Q: The target is a DED domain-containing protein from Bacilli, possibly just one domain of it: MANLKRNMIELVTDVKEGELVTKKYLTPPFIPLTVVYTAIDLISEIEKENKASEKDLIDKLIDFVAKDLYKEQFSKDELINGLHAPDAIGVLQAQIMFIAQGQQSDETKKFLEKKN

The starting nanobody, numbered sequentially along its chain like the target, is: QVQLVESGGGLVQAGDSLRVSCAGSGFTFEAVALGWFRQAPGKEREFVASINFFRKTKYADSVRGRFTISRDNAESMMYLQMNSLKPEDTAVYYCAADLFMFRISTRPEHYNYWGQGTQVTVSS

The two are predicted to dock like this:
């Protein structure tokens, strides 16, 4: 039990001389089942949402990831500004998949392997 | 290069069954929601069926009970089984993908990728 399953997200914090400066965050070492219930409620809301703007759906994903999953290790603004826009929806939804189905991202697996 | 390619269309008689297929490539197939739309000549594209990541489905009232949407993520395929076909089902059938993988949408503007379509013609 000492090595509980965790997920990772990588956020851009700066661009210097055409190169990305990034920071990697791990989900908390312990995630209570209440976060799963919150994810299930969000998924159910998205399933039923036929009229919401794309912005509203993105905002809901942002709120869940920053607040509920990563426990404000970064702000909503840092998350919004740290995701490459063409990849953002996929990255955010992969975090929900981790909580809902226990699927670690390939990037997380690589990161954890380097830590021994 | 994202591609959605429909197949299996054709000419059938009223009451017949037909299965149309959609092959996806150039993206992670399981990570999208999927839909079928159809368009008859001179009409707007209309919703037929949709299926999300969890395989939850929605159907247009006109096809409920006759059509079944399914997906095979391992083969990157989506299917529409069409039973008890009617002349009113005559249309070009399009597959489409929605980047919001949990959504079960009936609205064409929610779908980011579209196939070229396959013709289904039902004679009386």
């Amino acid at each position: 039990m000492a090595n509980l399953k965790r997920n990772m997200i990588e956020l851009v914090t700066d661009v210097k001389e055409g190169e990305l400066v990034t920071k990697k965050y791990l989900t908390p070492p312990f995630i209570p089942l209440t976060v799963v219930y919150t994810a299930i409620d969000l998924i159910s809301e998205i399933e039923k949402e036929n009229k919401a703007s794309e912005k509203d759906l993105i905002d809901k994903l942002i709120d869940f990831v920053a607040k509920d999953l990563y426990k404000e290790q970064f702000s909503k603004d840092e998350l919004i500004n740290g995701l490459h826009a063409p990849d953002a929806i996929g990255v955010l939804q992969a975090q929900i998949m981790f909580i809902a189905q226990g699927q670690q991202s390939d990037e997380t697996k690589k990161f954890l392997e380097k830590k021994n | 290069q994202v591609q959605l390619v429909e197949s299996g269309g054709g000419l059938v008689q009223a009451g017949d069954s037909l299965r149309v297929s959609c092959a996806g490539s150039g993206f992670t197939f399981e990570a999208v929601a999927l839909g079928w739309f159809r368009q008859a000549p001179g009409k707007e594209r209309e919703f037929v069926a949709s299926i999300n990541f969890f395989r939850k489905t929605k159907y247009a009232d006109s096809v409920r009970g006759r059509f079944t949407i399914s997906r095979d993520n391992a083969e990157s395929m989506m299917y529409l089984q069409m039973n008890s076909l009617k002349p009113e089902d005559t249309a070009v059938y399009y597959c489409a993908a929605d980047l919001f993988m949990f959504r079960i949408s009936t609205r064409p503007e929610h779908y980011n990728y579209w196939g070229q379509g396959t013709q289904v013609t039902v004679s009386s």

A: All structures and binding effects here are computed estimates that experiments would have to confirm.

Q: In the binder, N52 in CDR2 hydrogen-bonds to target E47, and R107 in CDR3 rests against target N50. What does N52D+R107S do?

A: It ranks lower than the starting design. No reliable pose emerges, so the new contacts are unknown. Aspartate may be repelled by target E47, though R107S could also contribute.

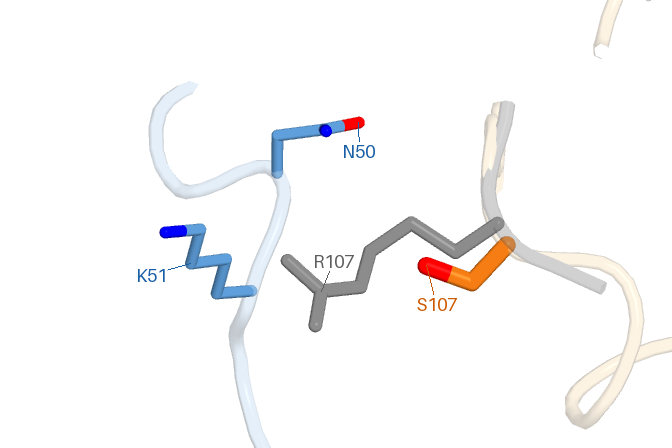
R107S near target N50 and K51, with the old side chain gray, the new one orange and target residues blue. Each close-up shows one of several predicted models, with close polar atoms joined by dashes; the text counts only contacts that most of the models share.

Q: Binder F53 in CDR2 lies against target M97 and Q101, while F100 in CDR3 covers target E54, L57, I58, L61 and I89. How does F53W+F100L fare?

A: It ranks about level, so the starting design remains the current lead. W53 keeps target Q101, and L100 only target L57. Binder R103 gains a salt bridge to target E54, which may offset the lost packing.

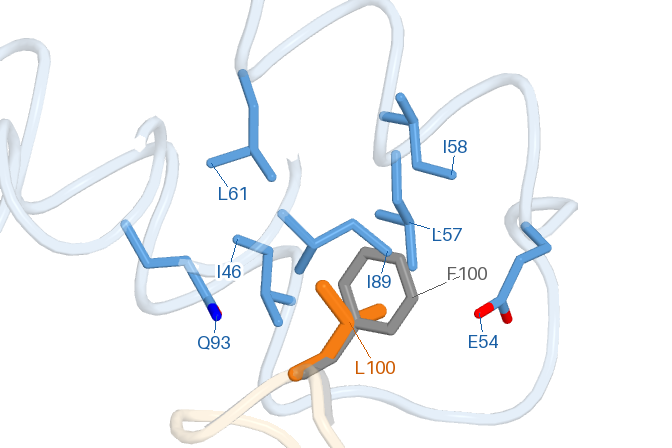
F100L with target E54, L57, I58, L61 and I89.

Q: In CDR3, L99 hydrogen-bonds through its backbone to target Q93, R103 leans on target L57, and R107 on target N50. What about L99Y+R103D+R107L?

A: The modelled interaction gets much weaker, with no dependable pose. Removing both arginines and adding an aspartate probably suits this glutamate-rich surface poorly.

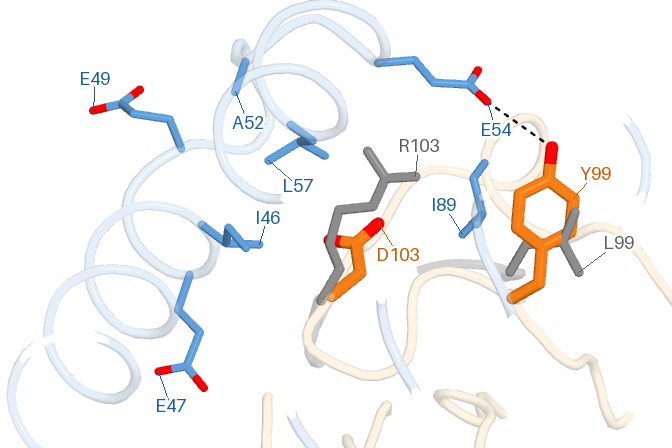
L99Y and R103D with target E47, E54, L57 and I89.

Q: Binder H110, also in CDR3, touches target N50, as R107 does, while R103 meets target L57. And R103Y+R107S+H110L?

A: This variant scores far below the current lead, and its placement is uncertain. The same arginines are gone, so lost positive charge may matter even without an added acid.

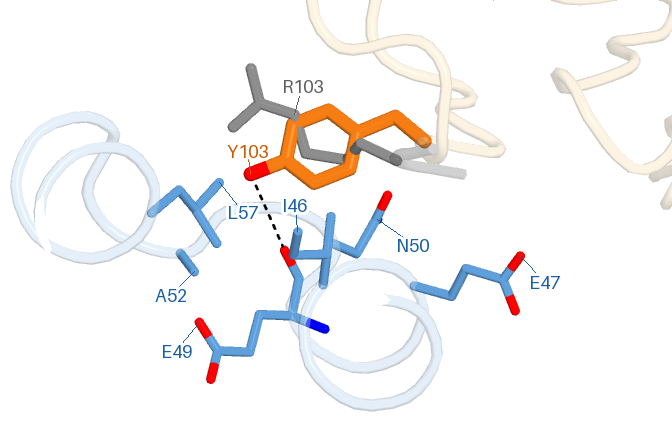
R103Y with target E47, E49, N50 and L57.

Q: Binder A31 in CDR1 has no steady contact, F54 in CDR2 sits against target I43 and Q101, and H110 against target N50. What comes of A31S+F54L+H110R?

A: Together they are predicted to be harmless, and the current lead stays. R110 hydrogen-bonds to the backbone of target N50 and A52 and, like R103, forms a salt bridge with target E54. S31 and L54 merely graze the target, so polar gains may balance looser packing.

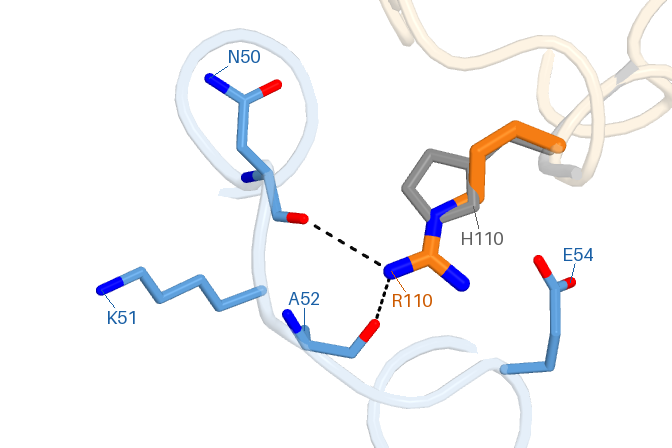
H110R with target N50, K51, A52 and E54.

Q: What if N52R+F100V replaces the binder's hydrogen-bond partner for target E47 and its ring over target L57, I58 and L61?

A: The variant ranks far lower and yields no trustworthy pose. Valine may be too short for that hydrophobic patch, and arginine, despite its charge, too large for position 52.

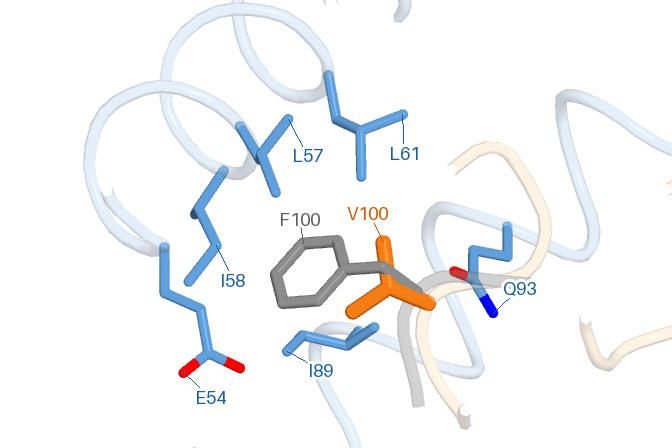
F100V with target L57, I58, L61 and I89.

Q: F54V+L99D+F100L alters the binder's ring on target I43 and Q101, its backbone link to target Q93, and its ring over target L57. How does it compare?

A: It scores below the current lead. D99 retains the backbone hydrogen bond, but V54 and L100 only brush the target. Shrinking both rings probably costs packing, and the added acid may also hurt.

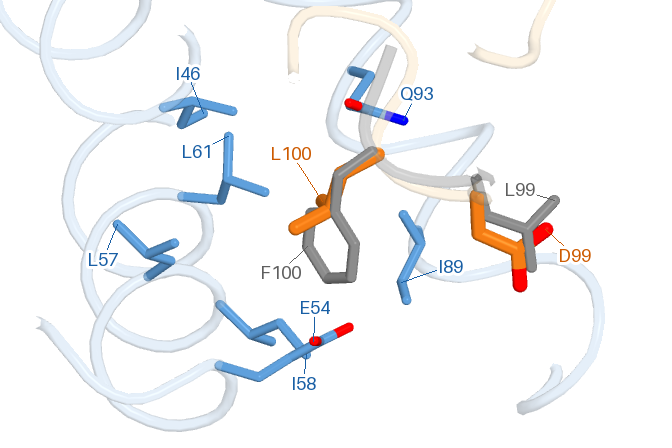
F100L and L99D with target L57, L61, I89 and Q93.

Q: Binder N52 bonds to target E47, F54 meets target I43, and F100 covers the patch around target L57. What happens with N52L+F54Y+F100S?

A: The combination is predicted to be very harmful, and the binder finds no convincing position. Leucine cannot make the side-chain hydrogen bond, and small, polar serine probably leaves the hydrophobic patch uncovered.

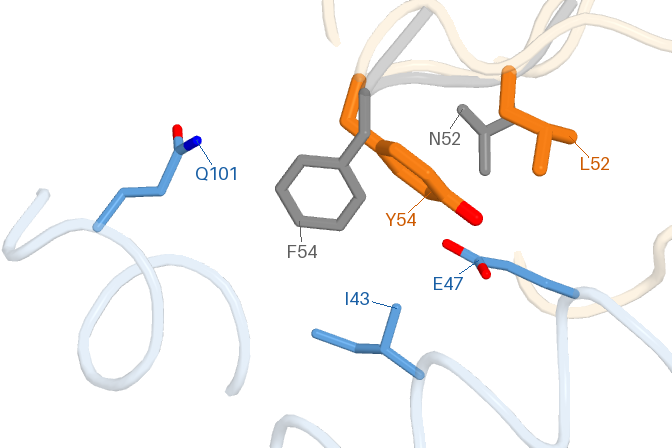
F54Y and N52L, laid onto the earlier design's pose, with target I43, E47 and Q101.

Q: Binder K56 in CDR2 forms a salt bridge with target E47. In CDR3, F102 nestles among target I43, I46, Q93 and I96, and H110 touches target N50. What does K56R+F102W+H110R give?

A: The modelled interaction gets stronger, and this becomes the current lead. R56 keeps the salt bridge, while W102 holds the old contacts and adds target M97. R110 pairs with target E49 and E54, and R103 also pairs with that E54. A fuller hydrophobic site and better charge matching probably help, though no edit is isolated.

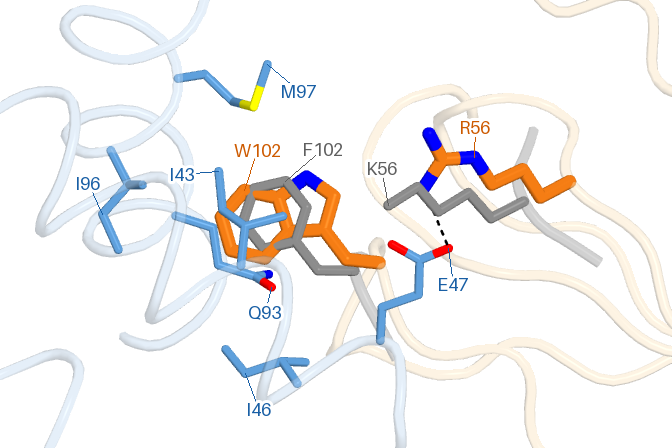
F102W and K56R with target I43, I46, E47, I96 and M97.

Q: Binder L99 now touches target I89 as well as Q93, R103 pairs with target E54, and S105 in CDR3 hydrogen-bonds to target E49. How about L99S+R103I+S105R?

A: It scores far below the current lead, with no credible pose. The new arginine evidently does not compensate, perhaps because the charge is needed at 103 or because 105 needs a small residue.

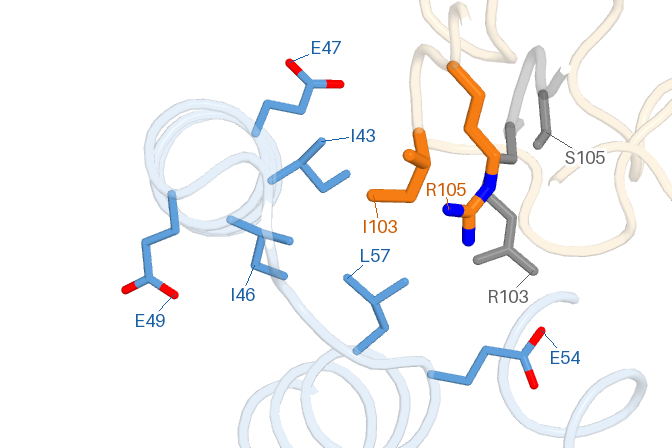
R103I and S105R with target E47, E49, E54 and L57.

Q: Binder F54 rests on target I43, and R56 pairs with target E47. M101 in CDR3 lies along target Q93 and M97, its backbone bonded to the former. What of F54L+R56K+M101F?

A: The modelled interaction becomes far weaker, and the pose is unresolved. L54 and K56 each appeared in designs that bound in the model, so suspicion falls on M101F, whose rigid ring may not fit where flexible methionine does.

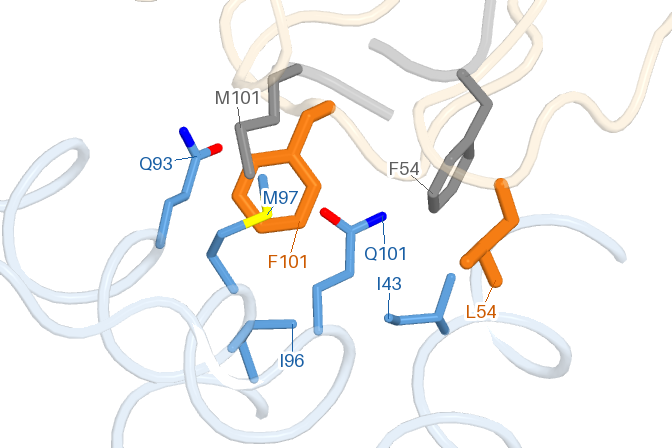
M101F and F54L with target I43, Q93, M97 and Q101.

Q: Binder F53 contacts target M97, while T106 in CDR3 just grazes target E49. Where does F53Y+T106R land?

A: It ranks higher and takes over as the current lead. Y53 stays on target M97 and hydrogen-bonds to target Q101 and Q103, a plausible benefit of its hydroxyl. R106 has no steady contact, though its charge might help at a distance.

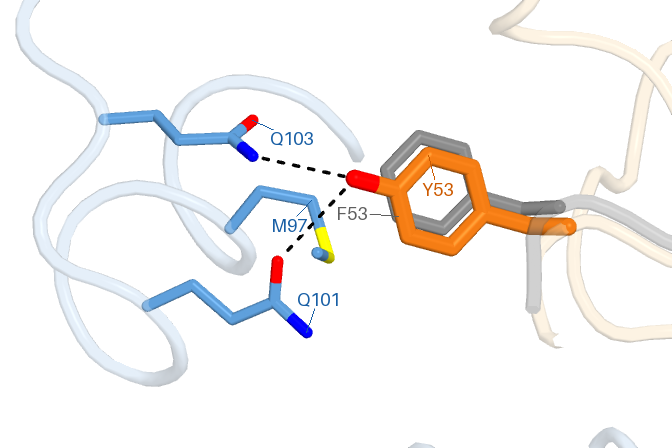
F53Y with target M97, Q101 and Q103.

Q: In CDR3, F100 now touches target L57 and I89, I104 leans on target E47, and R107 only skims target N50. What follows from F100M+I104L+R107F?

A: The set is predicted to be helpful and is carried forward. M100 reaches target L57, I58 and L61, perhaps because a long, flexible chain follows that helix well. L104 makes a backbone-to-backbone hydrogen bond with target E47, and F107 lies against target E49. Binder F54 gains target M97, while Y53 loses its bond to target Q101. The credit cannot be divided among the edits.

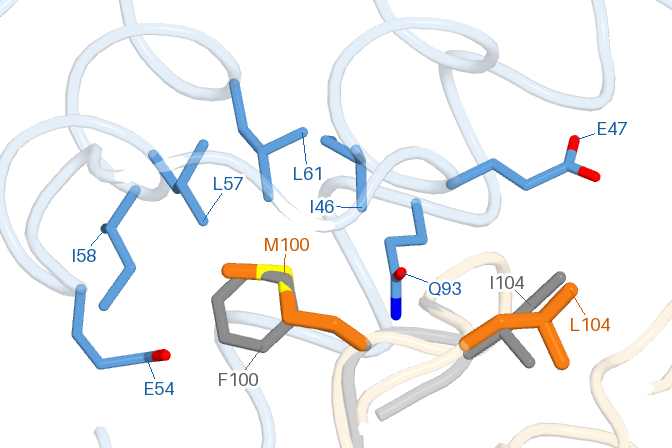
F100M and I104L with target E47, L57, I58 and L61.

Q: Binder R103 pairs with target E54, S105 bonds to target E49, and R106 lightly touches that same E49. And R103G+S105K+R106H?

A: It ranks far lower. G103 hardly meets the target, K105 bonds to the backbone of target I46 and K48, and H106 bonds to target E49. Neither 103 nor R110 now pairs with target E54, and binder F54 leaves target I43. Those losses probably outweigh the new hydrogen bonds.

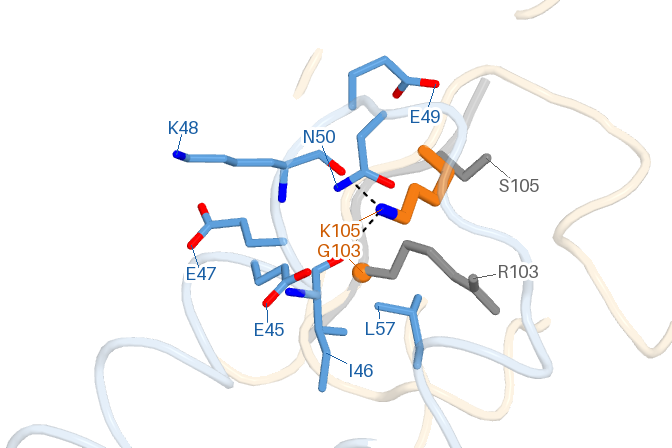
S105K and R103G with target I46, E47, K48 and E49.

Q: Binder F54 covers target I43 and M97, L99 meets target I89 and Q93, and S105 bonds to target E49. How does F54E+L99I+S105F do?

A: The modelled interaction is much weaker, with no settled pose. Glutamate likely suits a hydrophobic site near target E47 badly, and phenylalanine lacks serine's hydroxyl.

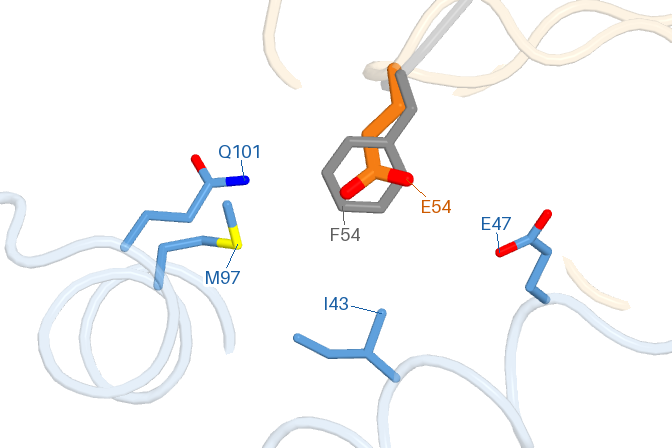
F54E, laid onto the earlier design's pose, with target I43, E47, M97 and Q101.

Q: Binder L99 touches target I89 and bonds to Q93, L104 shares a backbone bond with target E47, and F107 rests on target E49. What about L99V+L104Q+F107Y?

A: It scores about the same as the current lead, which stays. V99 and Y107 keep their predecessors' contacts, and Q104 hydrogen-bonds to target E47, though binder F54 loses target M97. These positions seem to accept some variation.

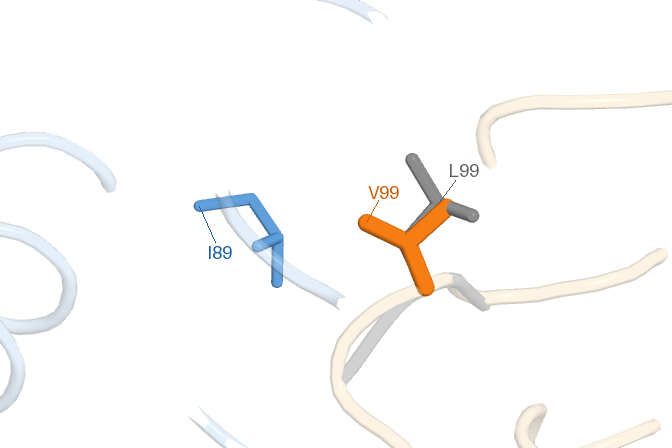
L99V with target I89.

Q: Which design comes out best overall?

A: The one carrying F53Y+K56R+F100M+F102W+I104L+T106R+R107F+H110R ranks far higher than the start, with a confidently predicted interface: QVQLVESGGGLVQAGDSLRVSCAGSGFTFEAVALGWFRQAPGKEREFVASINYFRRTKYADSVRGRFTISRDNAESMMYLQMNSLKPEDTAVYYCAADLMMWRLSRFPERYNYWGQGTQVTVSS

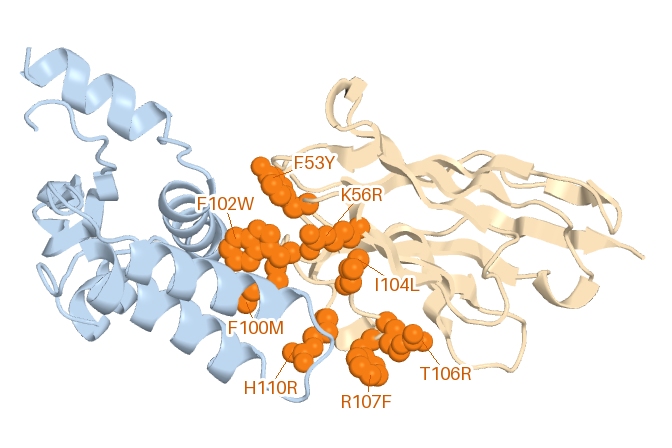
The whole final complex, with the target pale blue, the binder pale orange and side chains that differ from the start as orange spheres.

Q: What does this target want from a binder?

A: The predictions favor hydrophobic side chains on its helices. Binder W102 fills the site formed by target I43, I46, Q93, I96 and M97, and M100 covers target L57, I58 and L61. Aromatic Y53 and F54, together with M101, gather around target M97. The backbones of binder 99, 101 and 104 bond to target Q93 and E47, and some side-chain change is tolerated at 99 and 104.

They also favor positive charge facing the target's acids: binder R56 at target E47, and R103 and R110 at target E54. Small, polar S105 and an aromatic ring at 107 meet target E49.

The predictions argue against added acids, very short side chains at binder 100, phenylalanine at 101, and replacing N52, R103 or S105. Each of these came alongside other edits, so the individual warnings remain inferences.